# Fitting a nanobody to a helical surface of MazG

A surface that mixes charged and nonpolar side chains poses a double problem. A binder gains by shielding the nonpolar parts from water, but it pays for every nearby charge that it buries without a partner. The mostly helical site considered here, on MazG nucleotide pyrophosphohydrolase from Cellulosilyticum, is such a surface, with acidic and basic residues lying among leucines, isoleucines and aromatic rings.

Target sequence: MGLVELYQSYSEINRDYMTFIEETVSIDFKNNQPEEILQLLTQAKKGFEELIAASNEIELREADETNFKDLKYLLVDALFLAIDLLDFYKAGEEGRFKMRVLNHLNKKRRAEMFNEANQMGCPIKQM

Starting nanobody (VHH) sequence: EVQLVESGGGLVQPGGSLRLSCAASGRTFSLYIMGWFRQAPGKGRELVASISRIGTDTYYPDSVEGRFTISRDNAKRMVYLQMNSLRAEDTAVYYCAASTSDDFITGYDYWGQGTQVTVSS

Backbone model:
């Protein structure tokens, strides 16, 4: 698996993961059974663990090192979000769950606005 | 929750090939380990292939190793089973399934309706 394929796999898993989380928060947890929420968060955590394991086997060119470092940050960031959300949900701390999601989304929005203002040519972003 | 629909079954001669497809609906497909099972008349269901979430790891029992290949396309929400060198004992209903555990072999709770594969001269 190359760097492009790894990023594509991250994007696919992260899309499903974030869509589920945003919907869950938007309906204030009302349409999901607790086991469904726990199951999907656990599956997302395992998906990011798979991605991290695959990243350790990537054949990396020197030109790709910065983009690879950025991708590793995204993988670890997504994994820690899943871990935090699992912990908060198991502890019955839905308020912390919701705030963690909102803070994550706000961080992502600020990063996107910064990148657009600086016209950053990150190959992962361009892909 | 994932809904699964298999297709591509049919009648094929021994030694022939067939490709099964599984279309998934639902927004969480990429989060699951996926598998193909089969059930011959009068027998229990048996796993014939499974694949990790990102497609980098696979499992096959000895009975199909080297003849069957599982693949997935998360962008299209599809799982495939390429079956080569088919034998009469491969005759069965084939099911696509999604694992609700982190196990290549067990813990499959979402199932399709199945597609018939018949290997006959």
């Amino acid at each position: 698996m190359g760097l492009v394929e790894l990023y594509q796999s991250y994007s696919e898993i992260n899309r499903d993961y974030m869509t589920f989380i945003e919907e869950t928060v938007s309906i204030d947890f009302k349409n999901n059974q607790p086991e469904e929420i726990l199951q999907l968060l656990t599956q997302a955590k395992k998906g990011f663990e798979e991605l991290i394991a695959a990243s350790n086997e990537i054949e990396l060119r020197e030109a790709d090192e910065t983009n690879f470092k950025d991708l590793k940050y995204l993988l670890v960031d997504a994994l820690f979000l899943a871990i935090d959300l699992l912990d908060f949900y198991k502890a019955g701390e839905e308020g912390r769950f919701k705030m963690r999601v909102l803070n994550h989304l706000n961080k992502k929005r600020r990063a996107e606005m910064f990148n657009e203002a600086n016209q950053m040519g990150c190959p992962i972003k361009q892909m | 929750e994932v809904q699964l629909v298999e297709s591509g079954g049919g009648l094929v001669q021994p030694g022939g090939s067939l490709r099964l497809s599984c279309a998934a609906s639902g927004r969480t497909f990429s989060l699951y380990i996926m598998g193909w099972f089969r059930q011959a008349p009068g027998k229990g269901r048996e796993l014939v292939a499974s694949i990790s979430r990102i497609g980098t790891d696979t499992y096959y029992p000895d009975s199909v190793e080297g003849r069957f290949t599982i693949s997935r396309d998360n962008a299209k929400r599809m799982v495939y089973l390429q079956m080569n060198s088919l034998r009469a004992e491969d005759t069965a209903v084939y099911y696509c399934a999604a694992s609700t555990s982190d196990d290549f072999i067990t813990g499959y709770d979402y199932w399709g309706q199945g597609t018939q594969v018949t290997v006959s001269s």

Residues are numbered sequentially along each chain, not by an antibody convention. All structures and outcomes come from computation, and none has been measured. Each variant is built on, and compared with, the best design so far, called the baseline.

## 1. S30T

Ser30, in the binder's CDR1, lies against target Ile13 and forms hydrogen bonds with Asp16 and the backbone of Glu12. With threonine here, predicted affinity rises, and the variant becomes the baseline.

Thr30 keeps the hydrogen bonds to Asp16 and makes close contact with Glu12, Ile13 and Asp16, although the bond to the Glu12 backbone goes. Threonine probably helps by adding a methyl group while retaining a hydroxyl for the carboxylate.

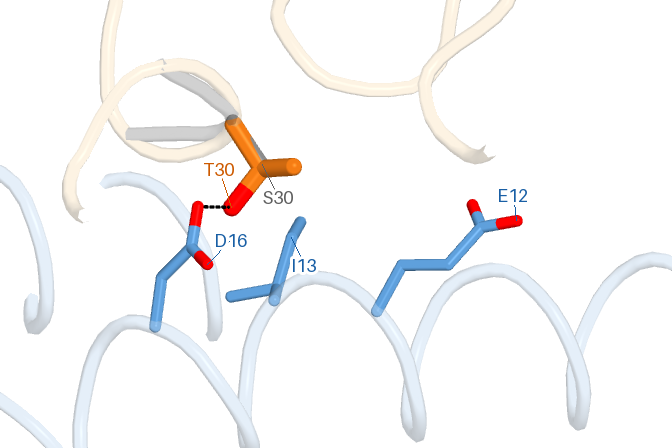
S30T beside target Glu12, Ile13 and Asp16, with the old side chain in gray, the new one in orange and target residues in blue. The close-ups each come from a single predicted structure, whose polar contacts are dashed; the text goes by what most predictions agree on, which may be fewer bonds.

## 2. L31F

The next CDR1 residue, Leu31, touches target Asp16 and Ala44. Phenylalanine is predicted to be advantageous and is carried forward.

The ring keeps both contacts and also reaches target Tyr17, Phe20 and Leu40. It seems to fill a largely hydrophobic patch that leucine only partly covers, outweighing some contacts lost by binder Thr30 and Tyr32.

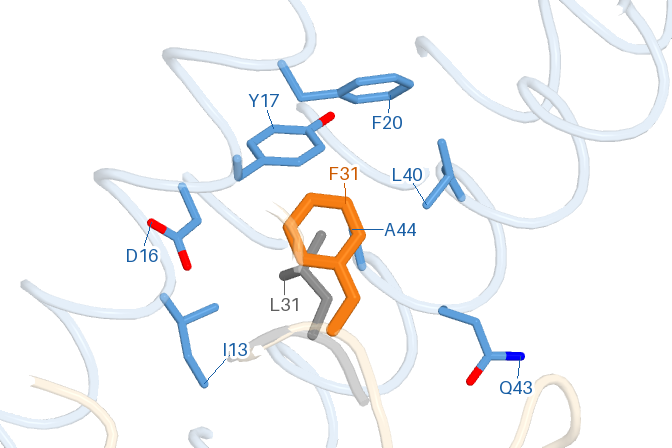
L31F with target residues including Tyr17, Phe20, Leu40 and Ala44.

## 3. T28W

Thr28 of CDR1 rests on target Leu40. Tryptophan is predicted to be tolerated, with essentially no change in rank, so the baseline keeps threonine.

Trp28 adds contacts with target Asp16, Thr19 and Phe20, while binder Arg27 loses its contact with Thr19. The indole may partly take over surface that was already covered. Touching more residues need not improve a design.

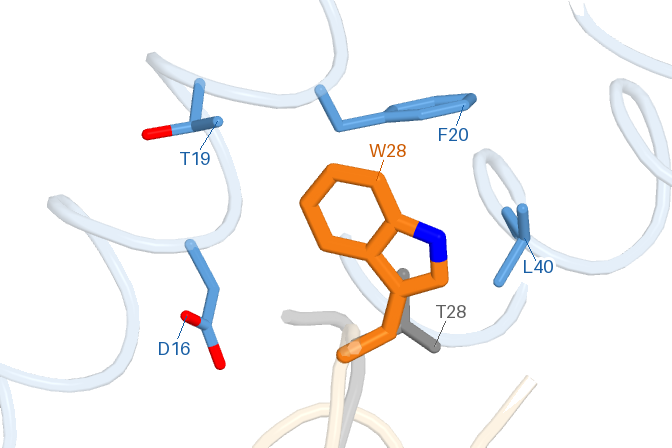
T28W with target Asp16, Thr19, Phe20 and Leu40.

## 4. I54F

In CDR2, Ile54 sits against target Ser9, Glu50 and Leu51, and its backbone hydrogen-bonds to Glu50. Predicted affinity falls sharply with phenylalanine, and the replacement is dropped.

The ring reaches target Ile13 and Gly47, but binder positions 53 and 54 both lose their backbone bonds to Glu50. The larger side chain probably pushes the loop away from this carboxylate.

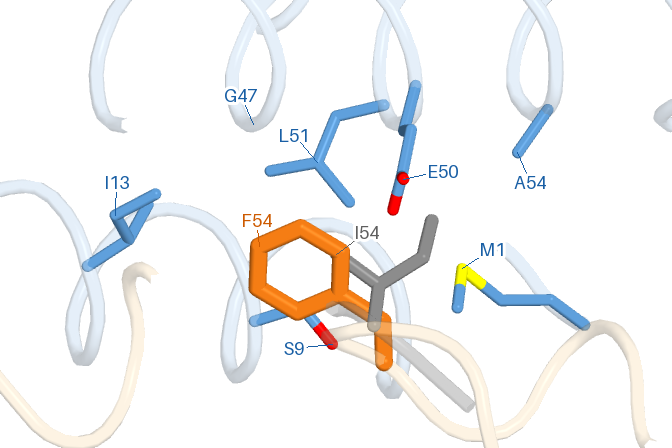
I54F with target residues including Ser9, Ile13, Gly47, Glu50 and Leu51.

## 5. T30R

Binder Thr30 contacts target Ile13 and hydrogen-bonds to Asp16. The arginine variant ranks far lower, and threonine stays.

The modelling finds no reliable binding arrangement, so new contacts cannot be read. An acidic neighborhood might seem to invite arginine, but its long side chain may not fit where a short one lies close to the helix.

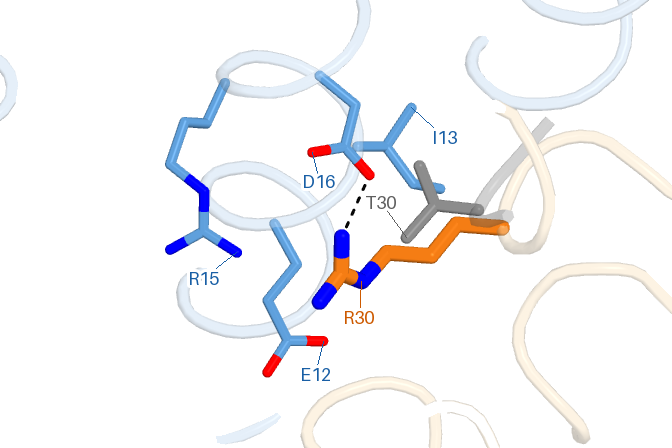
T30R with target Glu12, Ile13, Arg15 and Asp16.

## 6. Y32L

Tyr32 of CDR1 leans on target Gln43. Leucine is predicted to be strongly damaging and is not kept.

Leu32 only grazes Gln43. Binder Phe31 also changes partners, gaining target Ile13 and Gln43 but losing Phe20. This suggests that tyrosine helps position the neighboring ring as well as making its own contact.

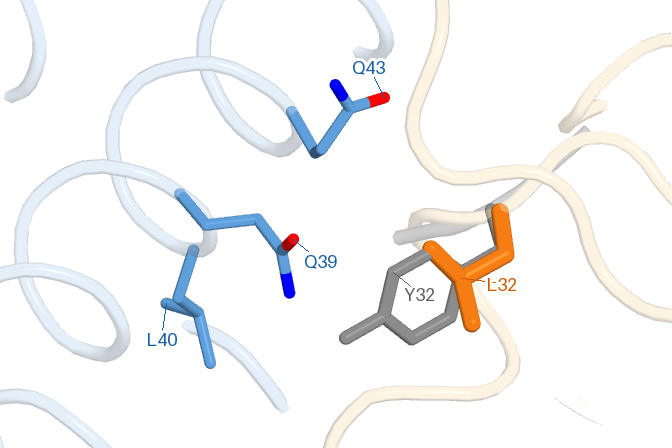
Y32L with target Gln39, Leu40 and Gln43.

## 7. F31L+T100L+D102L

Binder Phe31 covers the patch around target Tyr17 and Phe20. In CDR3, Thr100 touches target Gln39 and bonds through its backbone to Gln43, while Asp102 forms a salt bridge with Lys46 near the like charge of Glu50. With leucine at all three positions, the design ranks far lower and is discarded.

No dependable complex is predicted. Reversing the favorable L31F probably costs something, as may removing the partner of Lys46, but the effects cannot be separated.

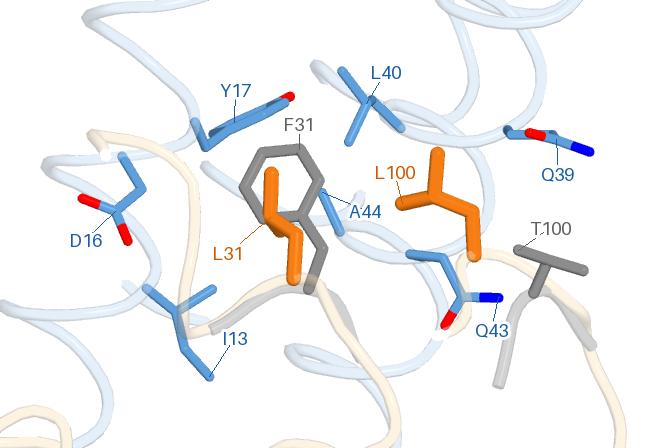
F31L and T100L with target residues including Tyr17, Gln39, Leu40 and Gln43.

## 8. R27K+S52N+T56W

Arg27 of CDR1 touches target Thr19. In CDR2, Ser52 scarcely reaches target Glu50, and Thr56 contacts only Met1. Predicted affinity rises for the combination, and all three replacements enter the baseline.

Lys27 forms a salt bridge with target Glu23, and Asn52 settles against Glu50. Trp56 spreads across target Met1, Glu5, Leu6, Ala54 and Ile58 and hydrogen-bonds to Ser9. An indole suits such a region, offering a broad nonpolar face and an NH donor. Still, no variant isolates any of these replacements, so the credit belongs to the set.

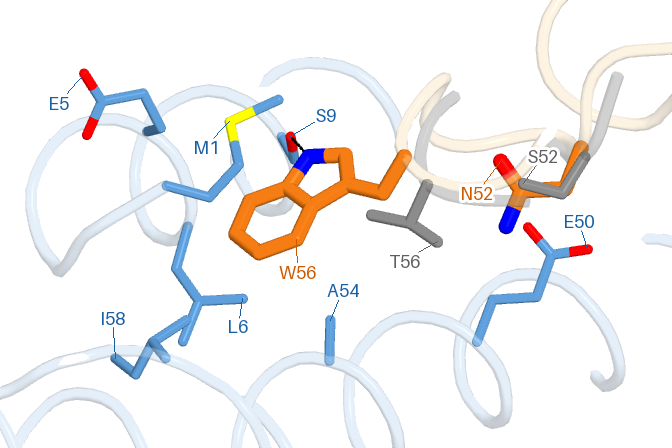
T56W and S52N with target Met1, Glu5, Leu6, Ser9, Glu50, Ala54 and Ile58.

## 9. F29N

Phe29 of CDR1 makes only marginal contact with target Asp16. Asparagine is predicted to be severely damaging, and the baseline stands.

The variant has no trustworthy placement on the target, which so slight a contact does not explain. Phenylalanine here often points into a nanobody's core, so the replacement may disturb the shape of CDR1.

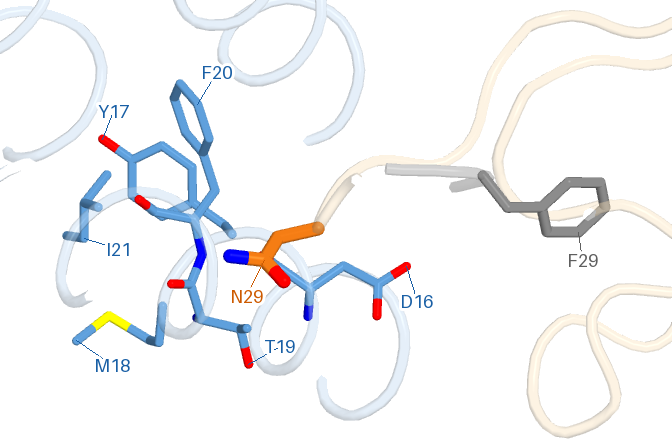
F29N laid onto the earlier design's pose, near target residues including Asp16, Tyr17 and Phe20.

## 10. F29G+R53L+W56Y

Binder Phe29 lies at the edge of target Asp16, and Trp56 covers the region around Met1 and Leu6. Arg53 of CDR2 hydrogen-bonds to target Gln43, lies along Lys46 and Gly47, and forms a salt bridge with Glu50. Replacing all three ranks much lower, and none is adopted.

The complex cannot be modelled with confidence. Glycine may loosen CDR1, leucine cannot make a salt bridge, and tyrosine offers a smaller ring. Any of these could contribute.

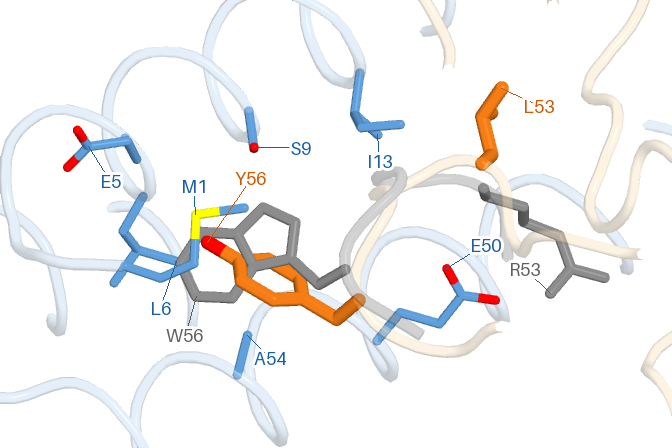
W56Y and R53L laid onto the earlier design's pose, with target residues including Met1, Leu6, Ser9 and Glu50.

## 11. F31Y+I33V+S101V

Binder Phe31 occupies its hydrophobic patch, whereas Ile33 of CDR1 and Ser101 of CDR3 merely brush target Glu50 and Gln43, respectively. Predicted affinity falls steeply, leaving the baseline unchanged.

No reliable pose emerges. Burying a tyrosine hydroxyl could be costly, but the valines could equally alter their loops, so the cause remains open.

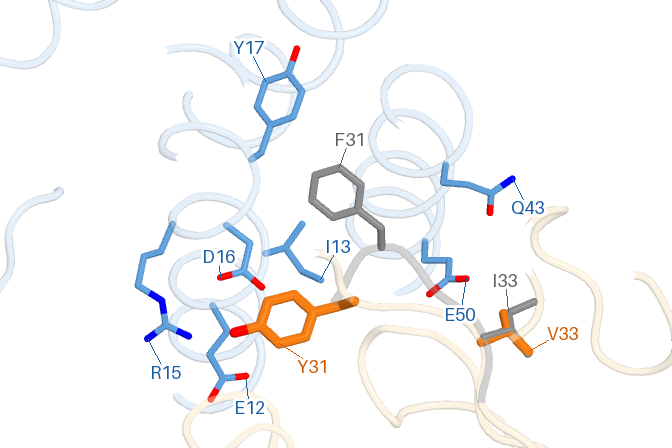
F31Y and I33V laid onto the earlier design's pose, with target residues including Asp16, Tyr17, Gln43 and Glu50.

## 12. I54W

Binder Ile54 now contacts target Ile13, Glu50 and Leu51 and retains its backbone bond to Glu50. Tryptophan ranks far lower and is set aside.

Trp54 reaches target Ser9 and Gly47 and makes a different hydrogen bond to Glu50, but the backbone bond disappears. Binder Asn52 loses Glu50, and Arg53 loses its bond to the Gln43 backbone. As with phenylalanine, aromatic bulk appears to unseat CDR2.

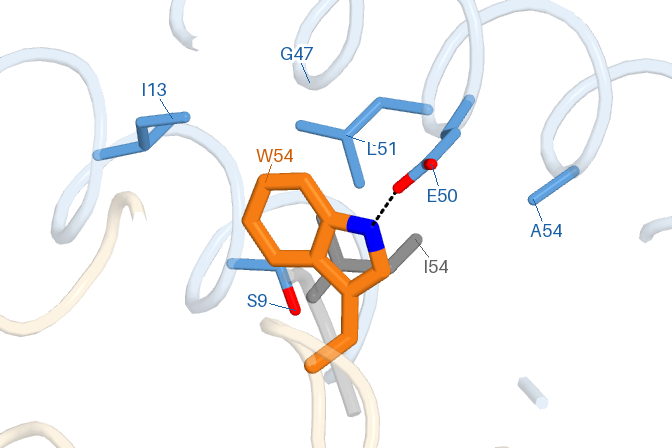
I54W with target Ser9, Ile13, Gly47, Glu50, Leu51 and Ala54.

## 13. F31G

Binder Phe31 touches target Asp16, Tyr17, Phe20, Leu40 and Ala44. Glycine is predicted to be highly damaging, so phenylalanine remains.

The variant yields no credible complex. Removing the side chain presumably empties the patch and makes the loop more flexible. Together with the gain over leucine, this suggests that filling the patch matters.

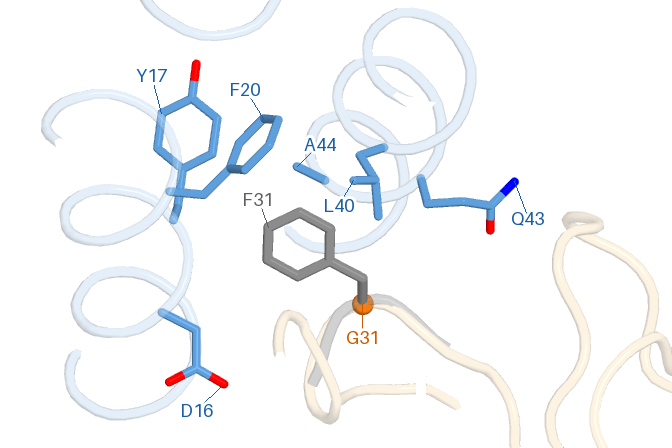
F31G laid onto the earlier design's pose, with target residues including Tyr17, Phe20, Leu40 and Ala44.

## 14. T30R

This replacement returns on the baseline containing Lys27, Asn52 and Trp56, where Thr30 touches and hydrogen-bonds to target Asp16. Predicted affinity falls heavily, and threonine is retained.

This time a pose is available. Arg30 contacts target Glu12 and forms a salt bridge with Asp16, but it also approaches the positive Arg15, while binder Phe31 loses Phe20 and Leu40. Repulsion and poorer packing probably outweigh the ion pair.

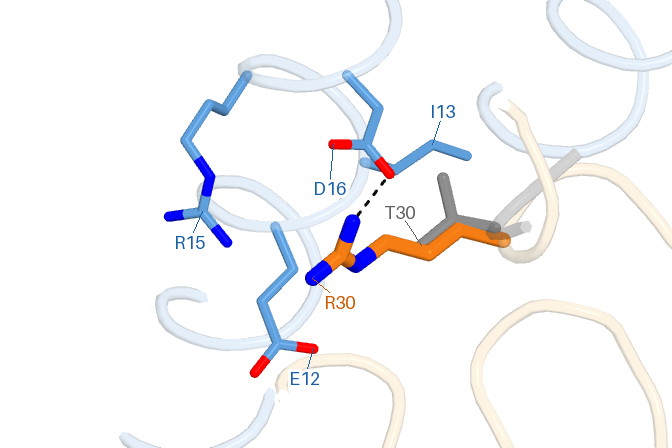
T30R with target Glu12, Ile13, Arg15 and Asp16.

## 15. R53T

Binder Arg53 runs along target Lys46 and Gly47, hydrogen-bonding to Gln43 and pairing with Glu50. The threonine variant ranks far below the baseline and is not pursued.

Its position on the target is too uncertain to interpret. Threonine lacks the reach and charge to link Gln43 and Glu50, which is the likely reason. Leucine, tried in combination in variant 10, cannot make that link either.

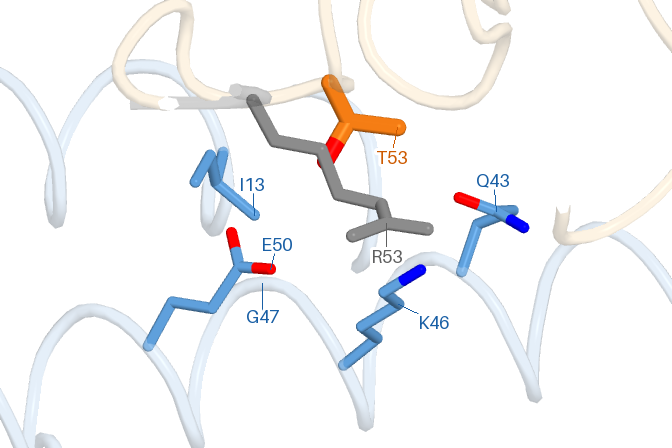
R53T with target Ile13, Gln43, Lys46, Gly47 and Glu50.

## 16. T100E

Binder Thr100 lies against target Gln39, with a backbone hydrogen bond to Gln43. Glutamate is predicted to be very damaging and is left out.

Glu100 keeps these contacts and adds a backbone bond to Gln39, while binder Arg53 loses its bond to the Gln43 backbone. The contacts do not clearly explain so large a loss. One possibility is the cost of drawing an unpaired carboxylate away from water.

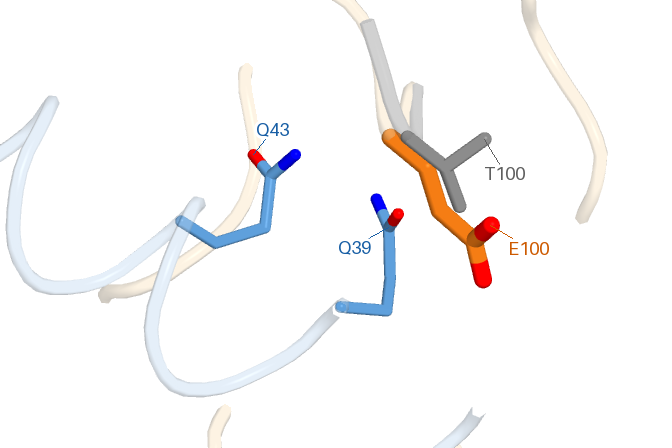
T100E with target Gln39 and Gln43.

## 17. Y32P

In the current baseline, binder Tyr32 only skims target Leu40 and Gln43. With proline, predicted affinity falls a long way, and the baseline is kept.

No convincing pose is found. Proline removes the ring and constrains the backbone. Since leucine also fares badly here, tyrosine may support CDR1 more than its target contacts suggest.

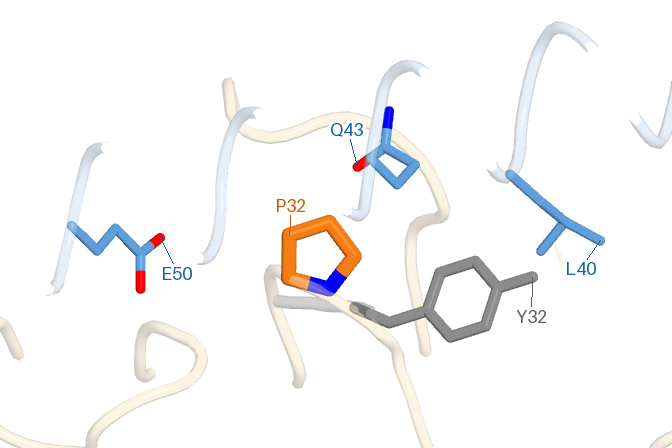
Y32P laid onto the earlier design's pose, with target Leu40, Gln43 and Glu50.

## The resulting design

The best design is variant 8, which carries R27K+S30T+L31F+S52N+T56W relative to the start. It ranks far higher than the starting nanobody, and its interface is predicted with confidence.

Final sequence: EVQLVESGGGLVQPGGSLRLSCAASGKTFTFYIMGWFRQAPGKGRELVASINRIGWDTYYPDSVEGRFTISRDNAKRMVYLQMNSLRAEDTAVYYCAASTSDDFITGYDYWGQGTQVTVSS

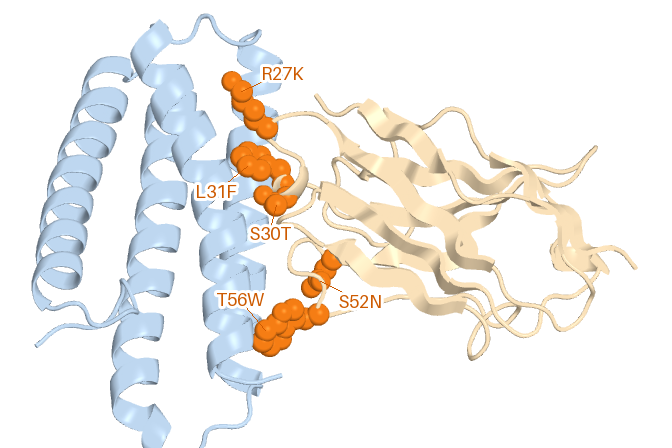
The whole final complex, with the target in pale blue, the binder in pale orange and side chains that differ from the start as orange spheres.

## What this target wants from a binder

In CDR1, the predictions favor phenylalanine at 31, filling the patch formed by target Tyr17, Phe20, Leu40 and Ala44. Beside it they favor a compact hydroxyl side chain at 30, with threonine preferred, to bond with target Asp16. Binder Phe29 and Tyr32 are best preserved, probably for loop support, while position 28 accepts tryptophan without benefit.

In CDR2, they favor arginine at 53 to link target Gln43 and Glu50, and isoleucine at 54, whose size appears to let the backbone reach Glu50. Binder Lys27, Asn52 and Trp56 are favored as a group, supplying a charge for target Glu23, contact with Glu50 and a broad ring near Met1 and Leu6. In CDR3, the favored design keeps small, neutral Thr100 against target Gln39 and pairs Asp102 with Lys46, although Asp102 is never tested alone.

The predictions argue against large aromatics at 54, arginine at 30, glutamate at 100, a short neutral residue at 53, and loss of the rings at 29, 31 or 32. Added bulk is favored where it covers open nonpolar surface and leaves the hydrogen bonds to target Asp16, Gln43 and Glu50 largely intact.